The starting design is a 66-residue minibinder set against a sugar phosphate isomerase/epimerase from Paenibacillus.

Target: MAFIRRFSADSHTGSRGLHPQTARSGKEREEALRCVEREVRTAAEYGADYILFHYPFVPIFPLETKHVYSNMPKPGERYEADQIDAALFRDISLRLFNALCELQHRYGQHIVLEHDFWGEHEKLLTMMFREHPEIGLVVDTSRLDVSARAFHTVEPMRWLEDIAPYVYLVHYSNVRYEEDRFIHHLPVLPEHDEDDRFGDAYTYLAYLAQRNERFHVTFEHHASLIDRDLLLELYARTERLFKSSLEESAPA

Starting binder: MKKYSKVYQIYADGTVEEKYNELPREIGRPPDVELSPEEIEKFRKLAKEHNFSSVVVVVEVEEDDE

Predicted starting complex, target first:
């Protein structure tokens, strides 16, 4: 008999419109942290392995973005986070990470942050994980690829090199680009690796696997897009990747 | 003893997505196991009552050696 042993919760800022990283007043940021604490406590009471928050929650994009997420800025708009100078963003982020570490300790609840979008403050964010390695980083291979194409300044492999030690979980799926949209949650197939119409999810996973031996993988493709035989091939390919990465990471 | 997992994402609006595999670098095969309709509804209510957008449920099965 299968047993339900674990769950994780995806936090949504949405019901109150409060953002710990971008709320303009200290009072609003404090209220947002109370909402976070309530979610963390609830997750712990129900025995969740981890609770996932999106961070930075408000995406930071350059002005020229042609691919669509529901919360992407329109041409000529900037997100609220881009309007926060680096010193304030650092202070907010430091306070947030300290609060998350305290909540993790207080409730015995593992907390992870999914990095959705890339922008002007990425070095500050990397520093937060380096200073607080107990907070897990979640990398979504499709979001990384979309951001790398949308932002001229995003270098995905350099970013992966910087954050690889802190990765707890990889959300693994691919994306196909069309003229004015993308299709996401696709299975990562070998024929995608050399086709510019598809994202580089396999390459990102392989790069991480060479630099981190402890992260987990969740296949995030829609189950309807793949039959069992192809799924087993994906499992085998990923397993071979991890096995060969262990051999390659051995000192020369 | 191998561990296998199957992942469900259960949204407050009742949408359910099956996802596969959450294991530390040891990729097994997905277990042949499903959540019951009662379990799905329990987790959907959890998400709605606590204002989560979704709950991700990991069903684990340990394979016993006989």

The binder pairs with the target in two places: strand 4 runs along the target's R6 to D10, and strand 2 meets its F219. Helix 1 and strand 3 rest against target helices. Every structure and outcome here comes from computer prediction, with nothing measured in an assay.

## Trial 1: strands 2 and 4

We begin with three swaps, N21R, E22I and V56T. N21 lies against the target's Y235, E22 bonds to its R6 and Y50, and V56 pairs with its S8.

The design ranks better and becomes the current lead. R21 hydrogen-bonds to the target's Y50 and T218, while T56 keeps the pairing. I22 forms a backbone bond with target V217 and nestles against F219, Y235 and T238. Burying a hydrophobic side chain there plausibly helps, though the credit cannot be divided.

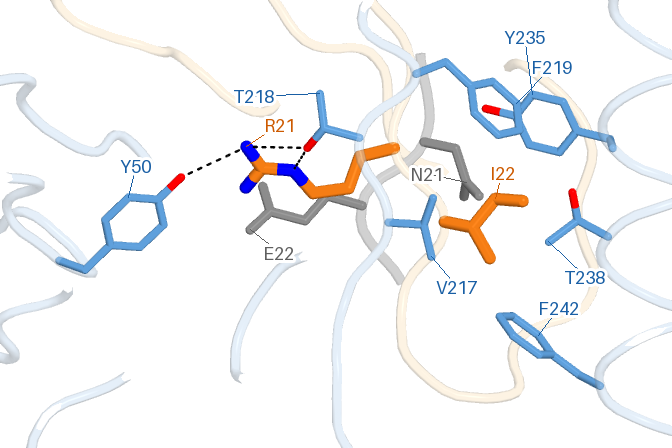
E22I and N21R near target Y50, T218, F219 and Y235, with the old binder overlaid on the new pose: old side chains gray, new orange, target residues blue. The close-ups each come from a single predicted structure, whose polar contacts are dashed; the discussion ignores those that don't recur across predictions.

## Trial 2: strand 4 and a loop

Next come N51Y, V57D and V61W. N51 grazes the target's H12 and E39, V57 brushes its R6, and V61 rests on its M1 and F3.

The modelled interface deteriorates. No reliable pose emerges, so contacts cannot tell us why.

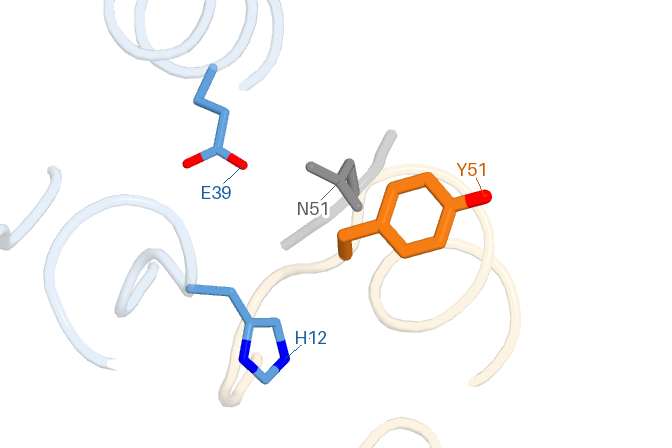
N51Y with target H12 and E39.

## Trial 3: two loops

P24R replaces a proline lying across target residues R214 to H216, and L35P a leucine just reaching target R5.

The ranking is essentially unchanged, and the current lead stays. R24 makes a backbone hydrogen bond with target H216 but covers fewer residues, perhaps an even trade. P35 has no lasting contact.

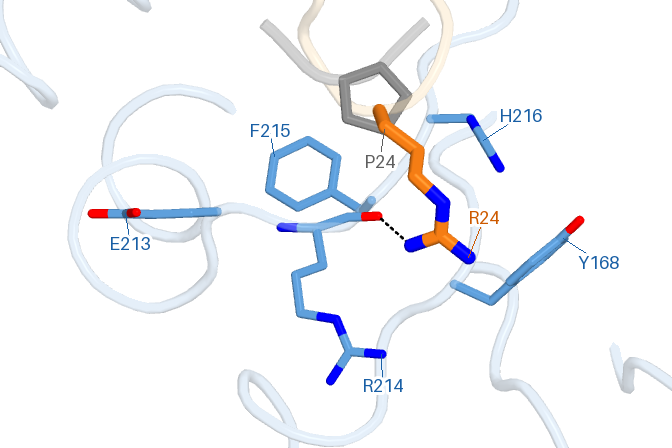
P24R beside target R214, F215 and H216.

## Trial 4: strand 3

I27L moves a branch on a side chain that now only skims the target's E239.

This swap is predicted to diminish binding. L27 settles against target E239 and F242, but the binder's Y20 loses target Y235, which may outweigh the gain.

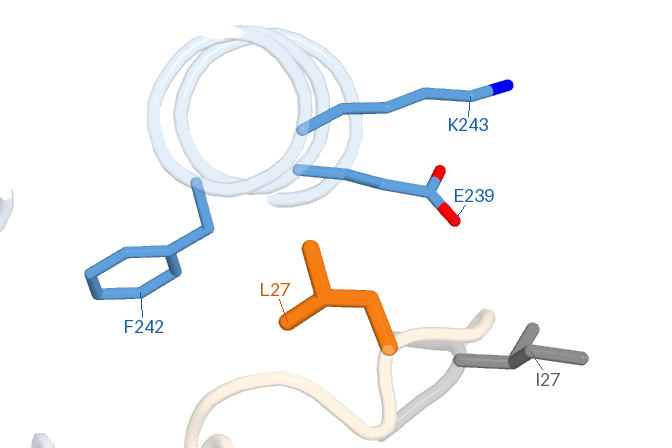
I27L near target E239, F242 and K243.

## Trial 5: strands 3 and 4

I27D puts an acid at that same position. E62D shortens a residue that pairs with the target's A2 and leans on its I4.

The pair ranks worse. D27 forms a salt bridge with target K243 but sits near the like-charged E239, and D62 retains only faint contacts. Repulsion and lost pairing could both contribute.

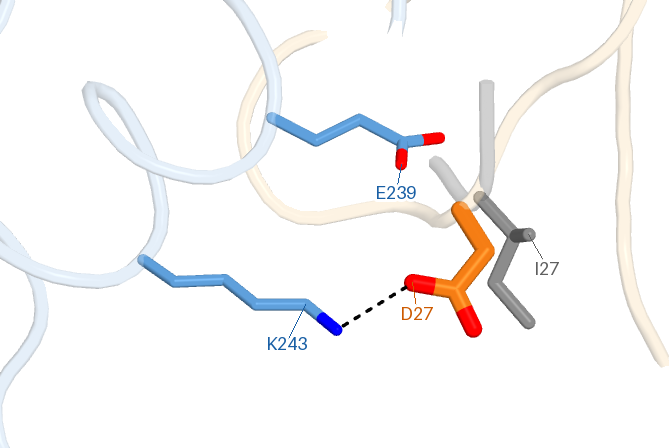
I27D with target E239 and K243.

## Trial 6: strand 2

E18I alters a residue at the fringe of target A223. R21Y replaces the arginine bonded to target Y50 and T218.

Predicted binding is diminished. I18 remains peripheral, and Y21 hydrogen-bonds to target H216 instead. Arginine's long reach and multiple donors may suit this polar patch better.

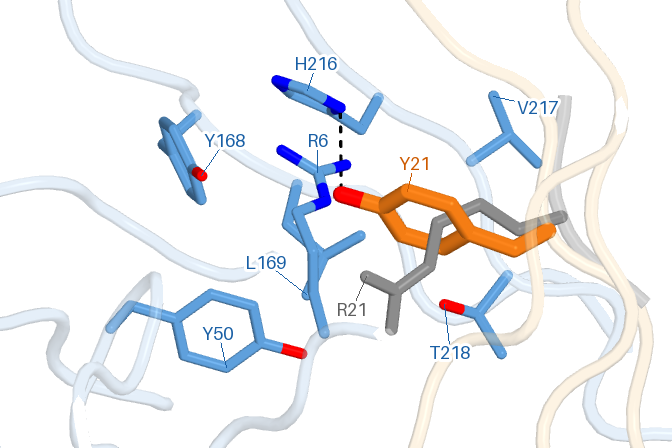
R21Y among target Y50, H216 and T218.

## Trial 7: the loop after strand 3

P31I exchanges a proline that makes no consistent contact with the target.

The modelled interface improves, giving us a new current lead. I31 has no consistent contact either, so the cause is unclear. Removing proline's backbone constraint may let the loop settle differently.

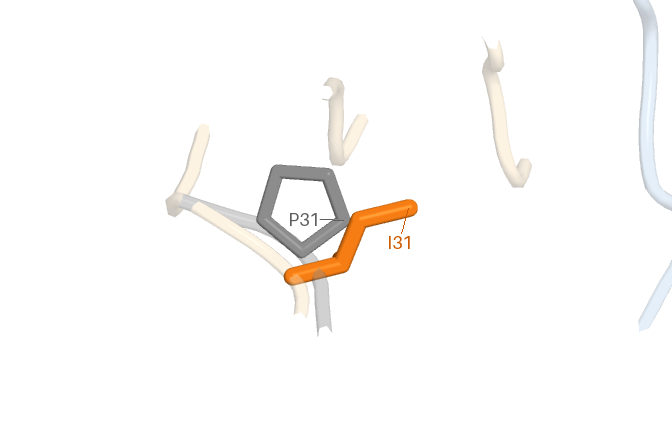
P31I, with no target residue close enough to draw.

## Trial 8: position 35

L35Y puts an aromatic ring where leucine just reaches the target's R5.

It ranks worse than the current lead. Y35 does lie against that arginine, and the contacts leave the decline unexplained.

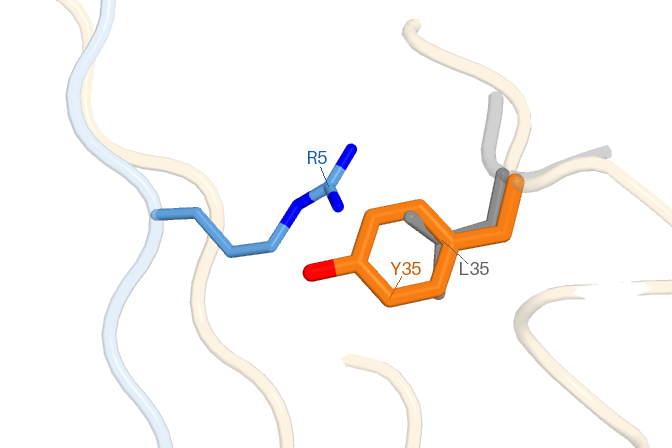
L35Y beside target R5.

## Trial 9: strand 4

V57A trims a valine in slight contact with the target's R6.

The modelled interface deteriorates. A57 only grazes target R6 and F7. Valine favors strands more than alanine does, so the cost may lie in the binder's own structure.

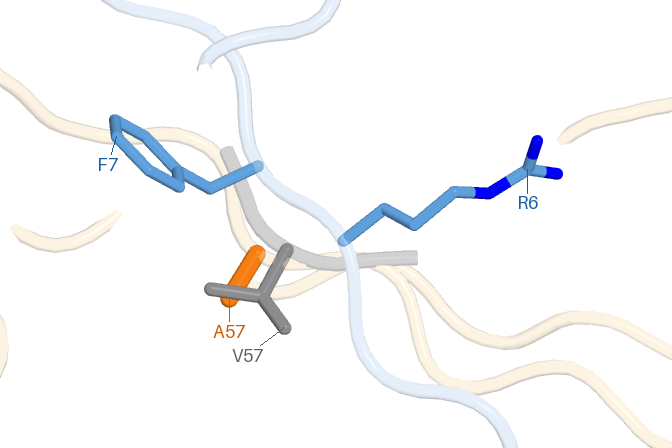
V57A near target R6 and F7.

## Trial 10: entering strand 4

Now we try F52D and S54Y. F52 sits among the target's A9, E39, T42 and A43, while S54 hydrogen-bonds to its D10.

Together they are predicted to diminish binding. Y54 keeps the bonds to D10, but D52 disengages, and the binder's Q9 and K19 lose their respective links to target D10 and the E220 charge. Trading a well-seated ring for an acid near target E39 is a likely cost.

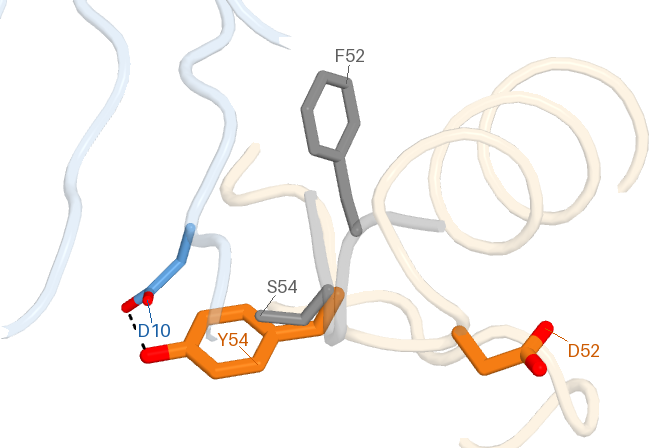
F52D and S54Y with target D10, the old binder overlaid on the new pose.

## Trial 11: three hydrophobic positions

The swaps are I22M, P30V and L46M. I22 contacts the target's F219, Y235, T238 and F242, P30 its L231, L232 and Y235, and L46 its F7 and Y46.

This combination ranks worse. M22 loses target F219 and Y235, V30 trades target L231 for R228, and M46 keeps the same partners. Shape probably matters here as well as hydrophobicity.

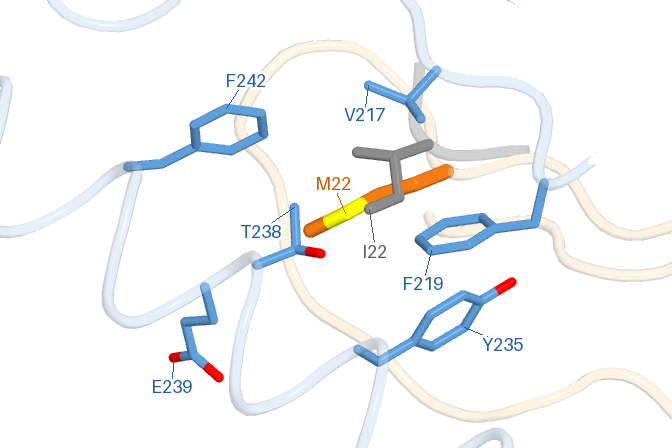
I22M among target F219, Y235, T238 and F242.

## Trial 12: strand 2 and helix 1

E18V changes the residue skirting target A223, and F43L replaces a ring resting on target F7.

The result falls below the current lead. V18 stays marginal, L43 loses its contact, and the binder's K3 approaches the like-charged target R6. Leucine may be too small to stand in for the ring.

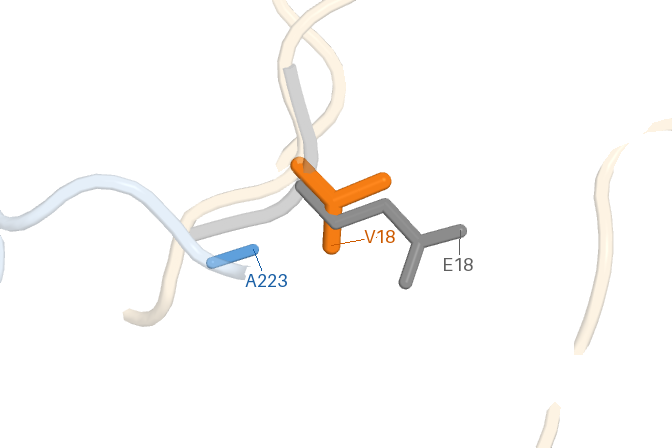
E18V near target A223.

## Trial 13: position 62

E62D returns alone, at the residue paired with target A2 and touching I4.

The swap is predicted to diminish binding. D62 keeps both partners, so contacts offer little explanation, although aspartate generally suits strands less well.

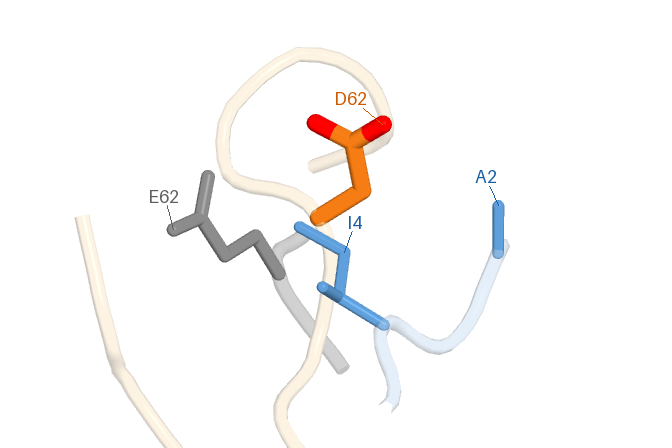
E62D with target A2 and I4.

## Trial 14: strand 2 and the tail

I22E restores glutamate beside the target's F219, Y235 and F242. E63L changes a residue that brushes its M1.

The modelled interface deteriorates. L63 rests on target M1, but E22 keeps only the backbone bond to target V217, and the binder's R21 loses its hydrogen bonds. A charge seems poorly suited to this aromatic patch.

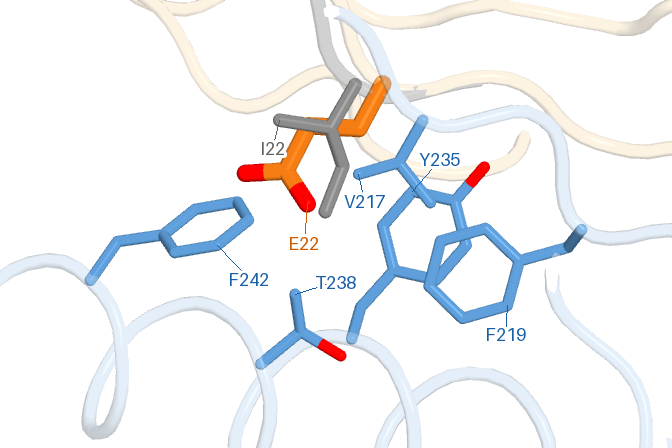
I22E among target V217, F219, Y235 and F242.

## Trial 15: a loop and strand 4

L23G removes a side chain lying on target H216. V61K lengthens the one on target M1 and F3, and adds a charge.

The design ranks far better and becomes the current lead. G23 hardly meets the target, and K61 keeps valine's partners. Elsewhere, I22 gains target V217 and E239 while losing T238, and N51 pairs with target H12. Glycine's flexibility may let the binder reseat itself, but neither swap is tested alone.

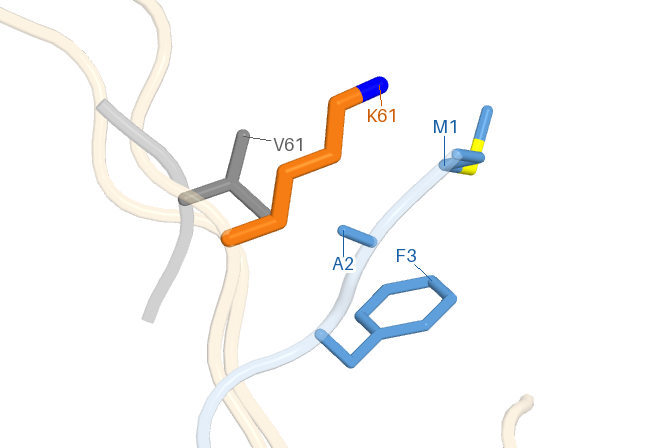
V61K with target M1, A2 and F3.

## Trial 16: strand 2

Here we have E18N, K19R and R21N. E18 skims the target's H221 and A223, K19 forms a salt bridge with its E220, and R21 bonds to its Y50 and T218.

The trio ranks worse. N18 stays peripheral, R19 exchanges the salt bridge for a bond to the target backbone, and N21 keeps T218 but misses Y50. Those lost polar links are plausible causes.

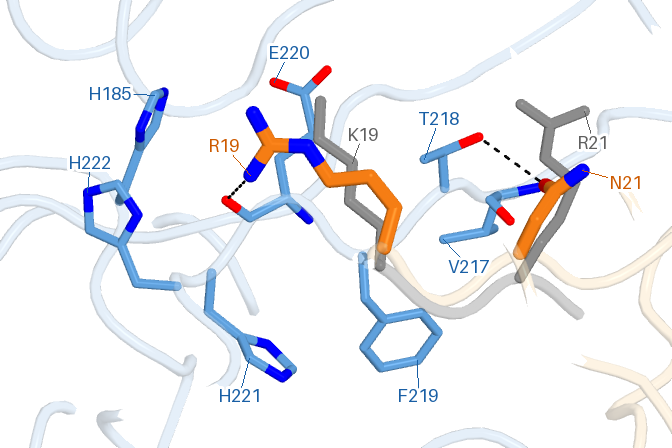
K19R and R21N near target T218 and E220.

## What this target wants

The best design comes from trial 15. It carries N21R, E22I, L23G, P31I, V56T and V61K, and ranks far better than the start, with a confidently predicted interface.

Final binder: MKKYSKVYQIYADGTVEEKYRIGPREIGRPIDVELSPEEIEKFRKLAKEHNFSSVTVVVEKEEDDE

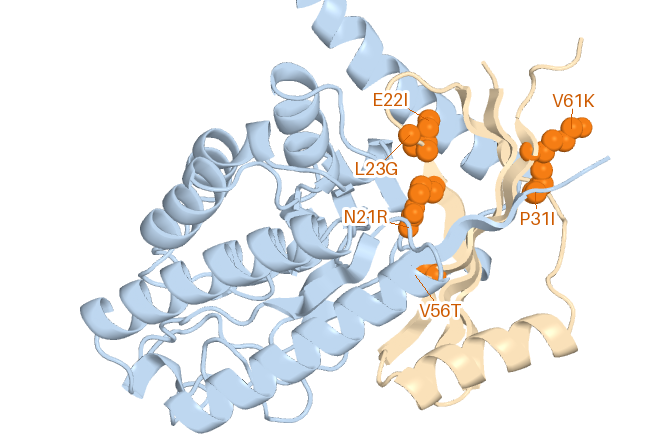
The final complex, with the target pale blue, the binder pale orange and changed side chains as orange spheres.

The predictions favor keeping both strand pairings: binder residues 53 to 60 along the target's I4 to D10, and binder Y20 and I22 against its F219 and V217. Around that framework, they favor isoleucine at 22 and proline at 30 against the target's Y235, and phenylalanine at 52 beside its T42 and A43. Long, positive side chains suit the polar sites, with K19 reaching target E220 and R21 reaching target Y50 and T218. Isoleucine at 31 and the G23/K61 pair are also favored, for less certain reasons.

The modelled results argue against acids at binder positions 22, 27 and 52, though each is tested only alongside other swaps. They also discourage shortening V57 or E62, and show that added contact, as with L27 or Y35, need not improve predicted binding.